The starting design is an antibody Fv set against a DUF2769 domain-containing protein. All structures and changes in binding described here come from computation, not experiment.

Target sequence: MEEERLAICEKCGIYNCMRNLCNSSLYINPDNNTVSDTKKKGYIKGCGCYIPTKIKRESNHCPANKW

Starting design: VH: QVQLVESGGVVVQPGGSLRLSCAASGFTIKYYVMHWVRQAPGKGLEWVSLINKVGAAGHYSDSVKGRFTISRDNSKNSLYLQMNSLRTEDTALYYCAKIEFDEEPSNGEDAWGQGTLVTVSS VL: QSVLTQPPSASGTPGQRVTISCSGSSAISDDDIINWYQHLPGTAPKLLIYSNSNRPSGVPDRFSGSKSGTSASLAISGLQSEDEADYYCAASGNNNKLVFGGGTKLTVL

This is the structural model for those sequences.
């Protein structure tokens, strides 16, 4: 669901809510949702995607497996 | 008619606390990032805070971080600013605003209130 | 914290073209989005230019915005007396924060 995917992104610590972008300058640990400015083991880089478009395709997924 | 109305601005003493409210009408705030922006006497506009559409994350300027808390109640179509540990430099006219910086802007439409005046003075 | 620098004042006579600059040491990059605001005393700020160069409905085409590298510019052609106001640039990058420039007071002579 687009609405469900968007709500997950709005609660994600690496989402840029003003630009509607998954912030590719940040990294998130999907196990505990901690955020880092730098690459670390177990952290996933933000995809840089414009989320309102990305959430519309069923075959798309969050790289951190949140949807 | 789109309207934002701020309230709660009064004279308070340094170290005090104050809660500002903003009531929206003519549109539904739950679809938008909402902001507080202030203007001190004789000064320019200063961004204070924003809150995401679901109210899960607030962001703050360095000048207020740790002292101010933004919140929203989408069921009441309202935005709030809790201001603690107030300082004289927090004296300003406080605007509630809908401001968009989307990659694909819809119509270039902002909404701003007329502001509520906070005076921090001993 | 990023800083946006604008000249504190600008002036022109009716019919002239005036340009107001906005620059930042680290706040304005190719990825940043710049808006411009007009602020008349006693009123709320008004969006003048969004997304670097777009005009909202109702804003005359004599207002134009541009962005190049670390700087942005507002140009007002065919200057009119009602253009006397304060003008602010505002930037949003990728950090969920917004910054306003210091403002430019435009005087129409």
């Amino acid at each position: 669901m687009e609405e469900e995917r968007l709500a997950i992104c709005e609660k994600c610590g690496i989402y840029n809510c003003m630009r509607n972008l998954c912030n590719s300058s940040l990294y998130i640990n999907p196990d505990n949702n901690t955020v880092s400015d730098t690459k670390k083991k177990g952290y996933i880089k933000g995809c840089g995607c414009y989320i309102p478009t990305k959430i519309k395709r069923e075959s798309n997924h969050c790289p951190a497996n949140k949807w | 008619q789109v309207q934002l109305v701020e309230s709660g601005g009064v004279v308070v003493q340094p170290g005090g606390s104050l809660r500002l409210s903003c009531a929206a009408s003519g549109f539904t705030i739950k679809y938008y990032v909402m902001h507080w922006v202030r203007q001190a006497p004789g000064k320019g506009l200063e961004w204070v805070s924003l809150i995401n559409k679901v109210g899960a994350a607030g962001h703050y300027s360095d000048s207020v971080k740790g002292r101010f808390t933004i919140s929203r109640d989408n069921s009441k179509n309202s935005l709030y600013l809790q201001m603690n540990s107030l300082r004289t430099e927090d004296t300003a006219l406080y605007y509630c605003a809908k401001i968009e910086f989307d990659e694909e802007p819809s119509n270039g439409e902002d909404a701003w209130g007329q502001g509520t005046l906070v005076t921090v003075s001993s | 914290q990023s800083v946006l620098t604008q000249p504190p004042s600008a002036s022109g006579t009716p019919g002239q073209r005036v340009t107001i600059s906005c620059s930042g040491s680290s706040a304005i990059s190719d990825d940043d989005i710049i808006n411009w605001y007009q602020h008349l005393p006693g009123t709320a700020p008004k969006l003048l230019i969004y997304s670097n160069s777009n005009r909202p409905s109702g804003v005359p085409d004599r207002f134009s915005g541009s962005k190049s590298g670390t700087s942005a510019s507002l140009a007002i052609s065919g200057l009119q007396s009602e253009d006397e106001a304060d003008y602010y640039c505002a930037a949003s990058g990728n950090n969920n924060k917004l910054v306003f420039g210091g403002g430019t007071k435009l005087t129409v002579l």

H: and L: mark the binder's heavy and light chains, each numbered sequentially, and residues without a prefix belong to the target. CDR-H2 lies against E10 and K11 on a target helix, while the rest of the site is mostly loop. H:V33 and H:N52 meet C17, and H:H35, H:L50 and H:F101 gather around M18. CDR-H3 also reaches R19, N20, L21 and Y50, and the light chain adds hydrogen bonds along the loop from Y15 to S25. Each design is compared with the baseline, the best design so far.

## Design 1: H:N52D + H:D102S

H:N52 in CDR-H2 touches C17 and hydrogen-bonds to the E10 backbone, while H:D102 in CDR-H3 bonds to N20 and Y50. What happens when one gains a negative charge and the other loses it?

The pair is predicted to be harmful, and the baseline stays. No reliable pose emerges, so the new contacts are unknown. Aspartate might repel E10, and serine might fall short of N20 and Y50, but the effects cannot be separated.

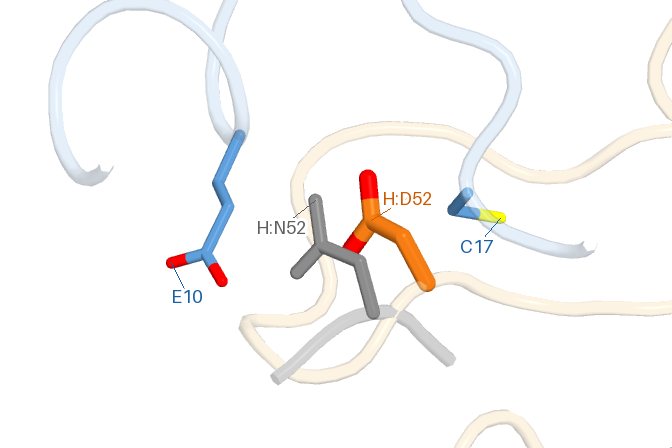
H:N52D near E10 and C17, with the old side chain gray, the new one orange and target residues blue. Here and below, any dashes link polar atoms that lie close in one sampled model; the discussion ignores those that don't recur across predictions.

## Design 2: H:V54L

H:V54 in CDR-H2 rests against E10 and K11. How does a longer hydrophobic side chain fare there?

This swap is predicted to be helpful and enters the baseline. Leucine lies along E3, L6, A7 and E10, and backbone hydrogen bonds to E10 form at H:K53, H:L54 and H:G55. Covering more of the helix probably outweighs the loss of the salt bridge between H:K53 and E10.

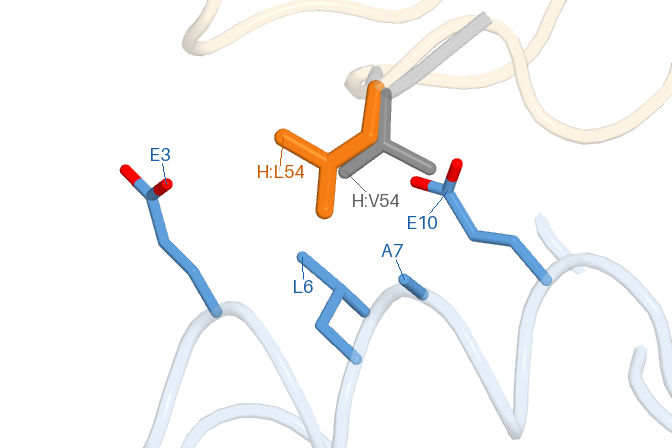
H:V54L with E3, L6, A7 and E10, the old binder laid onto the new pose.

## Design 3: L:G93I

L:G93 in CDR-L3 hydrogen-bonds to N16 through its backbone. What does adding a branched side chain do?

It is predicted to be harmless, with no gain, so glycine stays. Isoleucine finds no lasting partner, while neighboring L:S92 comes against M18. The N16 bond seems dispensable, or the new contact offsets it.

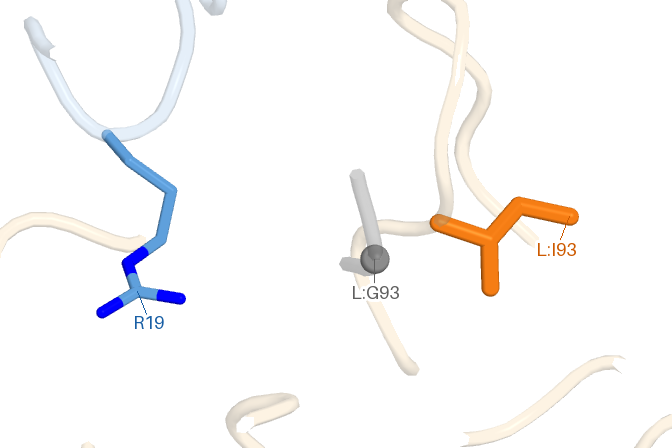
L:G93I beside R19.

## Design 4: H:V33M

H:V33 in CDR-H1 sits against C17. What comes of a longer, more flexible methionine?

The change is predicted to be harmful and is dropped. Methionine reaches both C17 and M18, but H:K53 loses its hydrogen bond to N20. The extra length may disturb a fit that compact valine already satisfies.

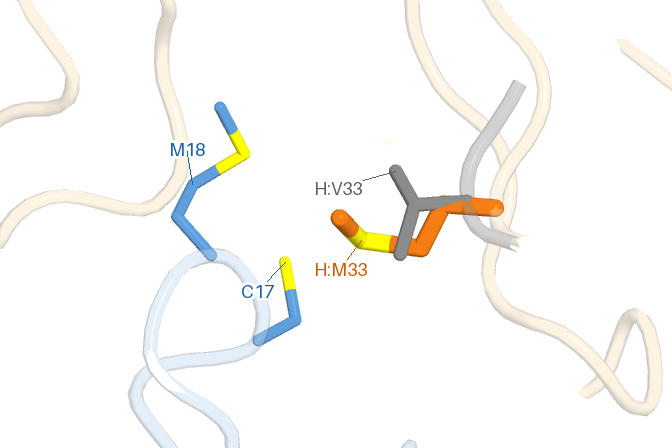
H:V33M with C17 and M18.

## Design 5: H:L50F

H:L50 in CDR-H2 touches M18. How does an aromatic ring compare?

Phenylalanine is predicted to be very harmful, and leucine remains. The ring contacts C17 and M18, and H:K53 regains its salt bridge to E10. However, H:L54 loses E3 and L6, and a salt bridge from H:K30 to E3 breaks. The rigid ring probably tilts the binder away from that end of the helix.

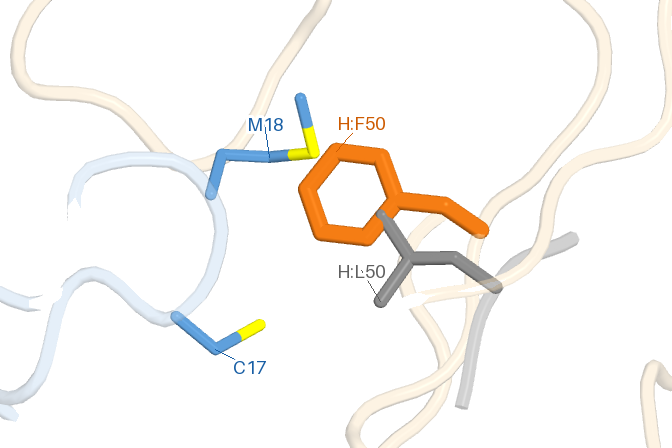
H:L50F with C17 and M18.

## Design 6: H:F101Q

H:F101 in CDR-H3 also lies against M18. What if polar glutamine takes its place?

The swap is predicted to be harmless, though not an improvement, and is left out. Glutamine keeps the M18 contact, H:V33 joins it, and the backbones of H:D102 and M18 form a hydrogen bond. This side of M18 apparently does not require a ring.

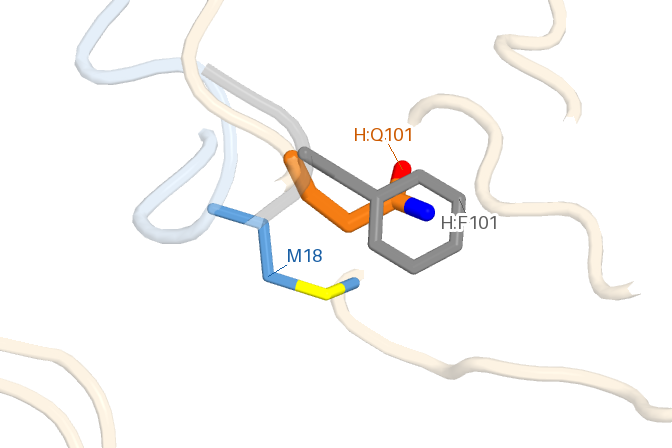
H:F101Q beside M18.

## Design 7: H:N52W

H:N52 now touches E10 and C17 and still bonds to the E10 backbone. What does tryptophan make of this spot?

It is predicted to be severely harmful, leaving the baseline unchanged. The ring meets E10, Y15 and C17, but the hydrogen bond is gone. So are the bonds from H:G55 to E10 and L:G93 to N16, and the contact of H:A56 with K11. Bulk between helix and loop likely displaces the surrounding residues.

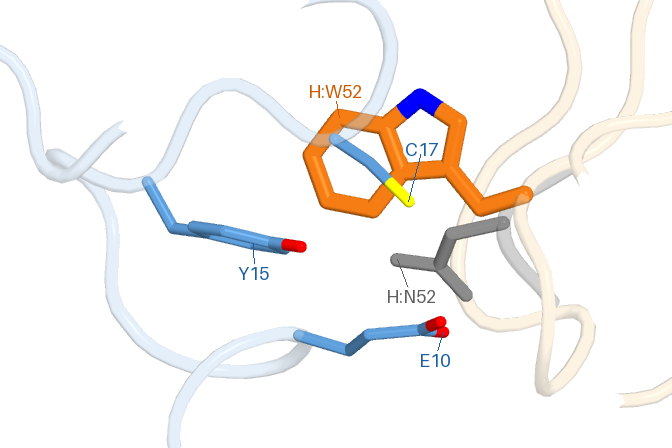
H:N52W with E10, Y15 and C17.

## Design 8: H:E104W

H:E104 in CDR-H3 leans on Y50. Does it matter if a large aromatic replaces this acid?

The exchange is predicted to be harmless but brings no benefit, so it is not kept. Tryptophan only grazes Y50, suggesting a peripheral position where the rings do not stack.

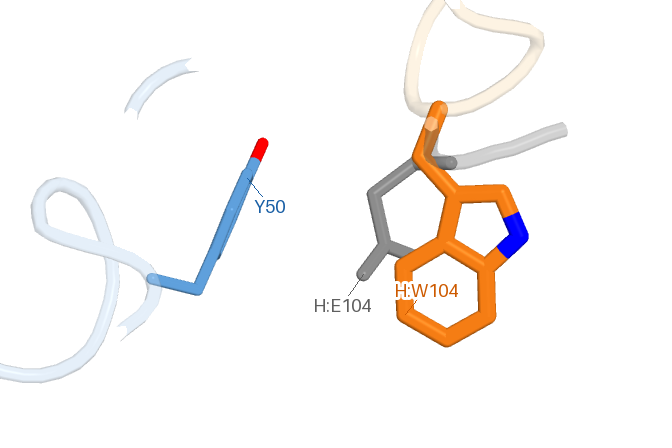
H:E104W beside Y50.

## Design 9: H:H59V + H:E103D

H:H59 in CDR-H2 just brushes C17, and H:E103 in CDR-H3 does the same with L21. What follows from shrinking both?

Together they are predicted to be harmful, and neither is retained. Aspartate forms a salt bridge with R19, while valine makes no lasting contact. H:L54 loses E3, and H:G55 and H:A56 lose backbone bonds to E10. A looser hold on the helix may be the cost, though neither swap is tested alone.

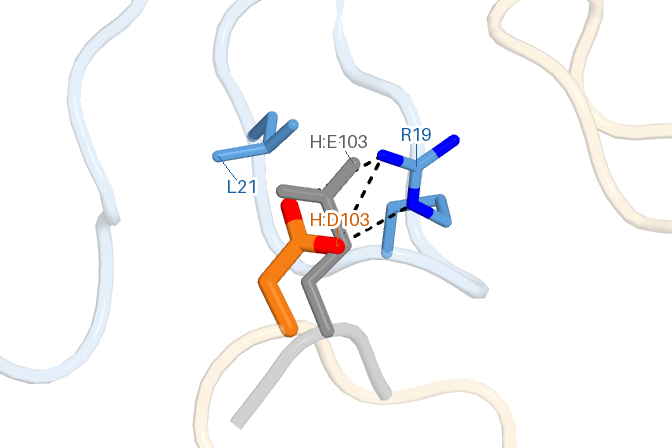
H:E103D with R19 and L21.

## Design 10: H:N52T + H:E104Y

H:N52 bonds to the E10 backbone and touches E10 and C17, and H:E104 rests on Y50. How do two hydroxyl-bearing replacements fare?

This combination is predicted to be helpful, and both swaps join the baseline. Threonine hydrogen-bonds to E10 and keeps both contacts, while tyrosine only skims Y50. H:L50 gains C17 and L:S92 gains M18, although H:G55 loses its E10 bond. A compact, uncharged hydrogen-bonding residue plausibly suits position 52, but the credit belongs to the pair.

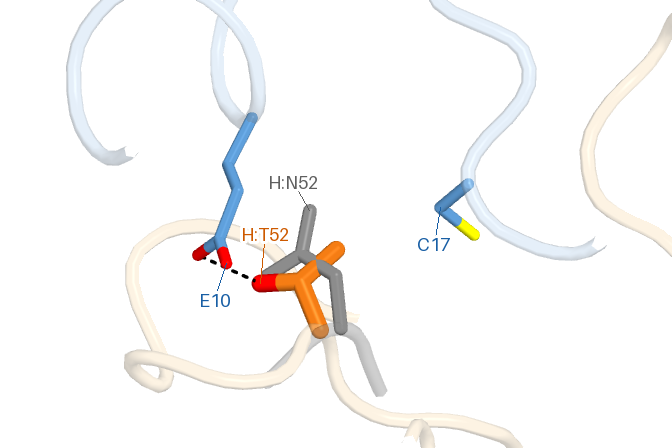
H:N52T with E10 and C17.

## Design 11: H:E103D + L:S92N

In this baseline H:E103 has no stable partner, and L:S92 in CDR-L3 touches M18. What do a shorter acid and a larger polar residue change?

The two are predicted to be harmless, without advantage, and the baseline holds. Aspartate stays out of contact and asparagine keeps M18, which fits the similar result.

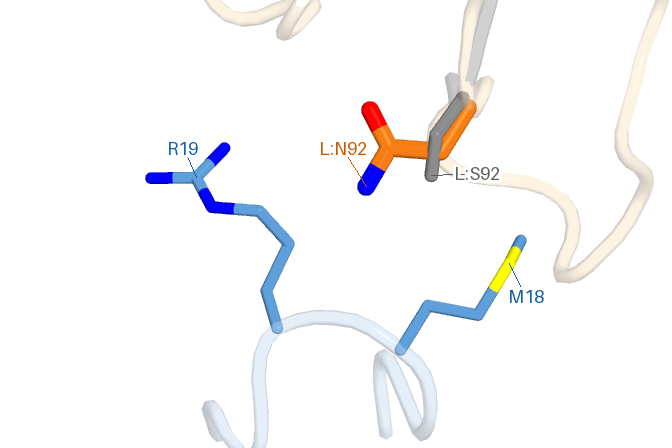
L:S92N with M18 and R19.

## Design 12: L:S92N

Starting again from serine against M18, what does the light-chain swap do alone?

It too is predicted to be harmless and is not adopted. Asparagine keeps M18 and hydrogen-bonds to R19, including through the backbone. These bonds bring no clear gain, perhaps because they merely replace bonds to water.

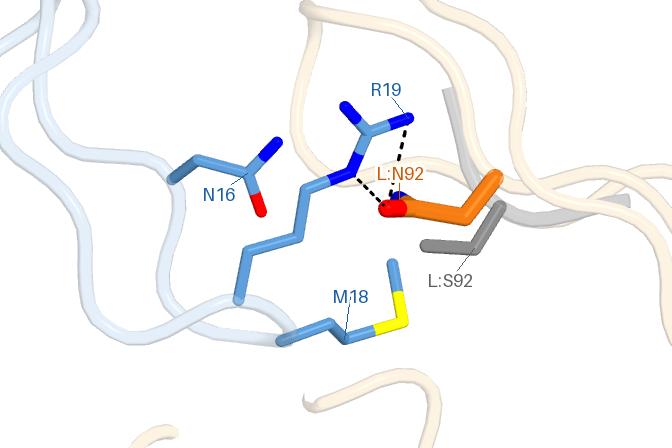
L:S92N with N16, M18 and R19.

## Design 13: H:T28S + L:G93I

H:T28 in CDR-H1 makes no consistent contact, and L:G93 now only grazes N16. What is the effect of trimming one and enlarging the other?

The pair is predicted to be harmless, and the baseline is unchanged. Neither new residue settles against the target, so both positions probably contribute little.

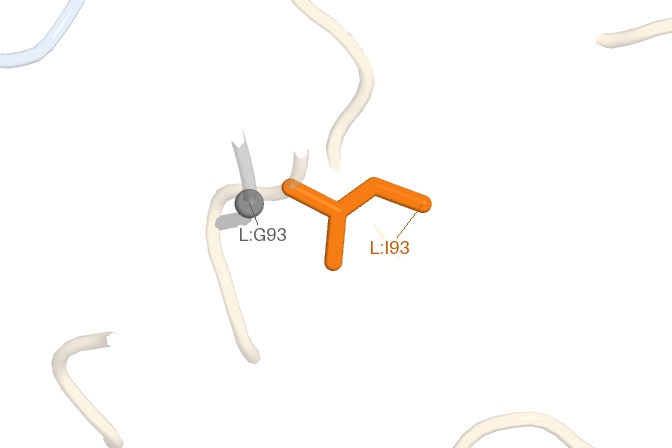
L:G93I, with no target residue near enough to be drawn.

## Design 14: L:K97V

L:K97 in CDR-L3 makes glancing contact with M18. What happens when valine replaces the charged side chain?

Valine is predicted to be harmless, but no better, so lysine stays. The contact remains marginal, likely too slight for hydrophobicity to matter.

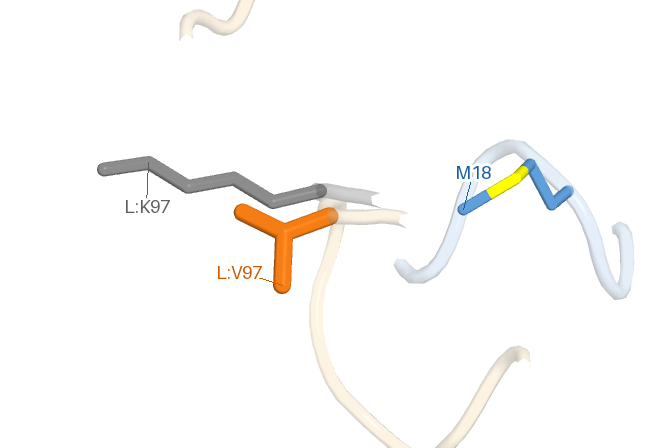
L:K97V beside M18.

## Design 15: H:L54F + L:I33L

H:L54 covers E3, L6, A7 and E10, with a backbone bond to E10, and L:I33 in CDR-L1 lies against R19. How do a ring and a shifted branch compare?

The swaps are predicted to be harmful together and are set aside. Phenylalanine keeps E3, A7 and the backbone bond but no longer nestles against L6 and E10. L:L33 still meets R19. H:D102 trades its Y50 hydrogen bond for an R19 salt bridge, and L:S92 loses M18. A flat ring may follow the helix less closely, although either swap could be responsible.

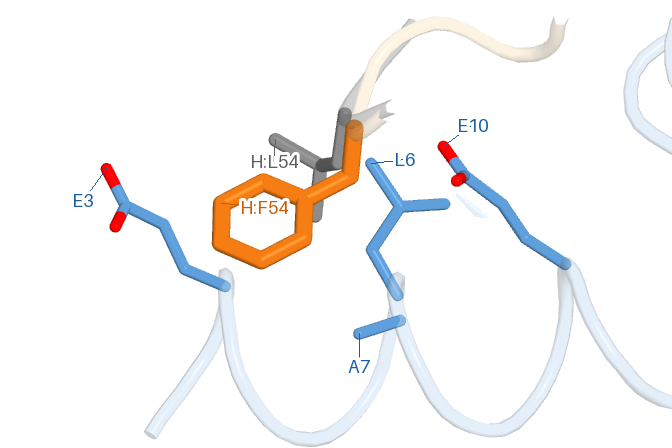
H:L54F with E3, L6, A7 and E10.

## What the predictions favor

The best overall is design 10, carrying H:N52T + H:V54L + H:E104Y. It is predicted to bind far better than the start, with moderate confidence in the modelled interface.

Final design: VH: QVQLVESGGVVVQPGGSLRLSCAASGFTIKYYVMHWVRQAPGKGLEWVSLITKLGAAGHYSDSVKGRFTISRDNSKNSLYLQMNSLRTEDTALYYCAKIEFDEYPSNGEDAWGQGTLVTVSS VL: QSVLTQPPSASGTPGQRVTISCSGSSAISDDDIINWYQHLPGTAPKLLIYSNSNRPSGVPDRFSGSKSGTSASLAISGLQSEDEADYYCAASGNNNKLVFGGGTKLTVL

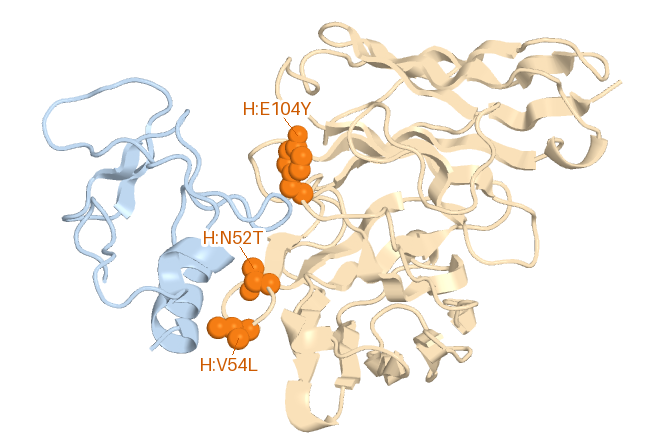
The final complex, with the target pale blue, the binder pale orange and the side chains that differ from the start as orange spheres.

The predictions favor a close fit between CDR-H2 and the target helix. Leucine at H:54 spans E3, L6, A7 and E10, and is the only swap shown to help by itself. At H:52, between E10 and C17, a small, uncharged residue able to hydrogen-bond appears best suited.

Around C17 and M18, the predictions favor modest hydrophobic side chains at H:33 and H:50, while H:101 accepts phenylalanine or glutamine. The final model also keeps H:H35 against M18, L:I33 against R19, and hydrogen bonds from H:K53 to N20, H:D102 to N20 and Y50, and L:N96 to the Y15 and C17 backbone, though none of these residues is varied alone. H:104, L:92, L:93 and L:97 tolerate the swaps tried.

The main thing to avoid is extra bulk at H:33, H:50 and H:52, with more tentative caution about an acid at H:52 or a ring at H:54. A new salt bridge or added contact is not enough to improve predicted binding when the hold on the helix loosens.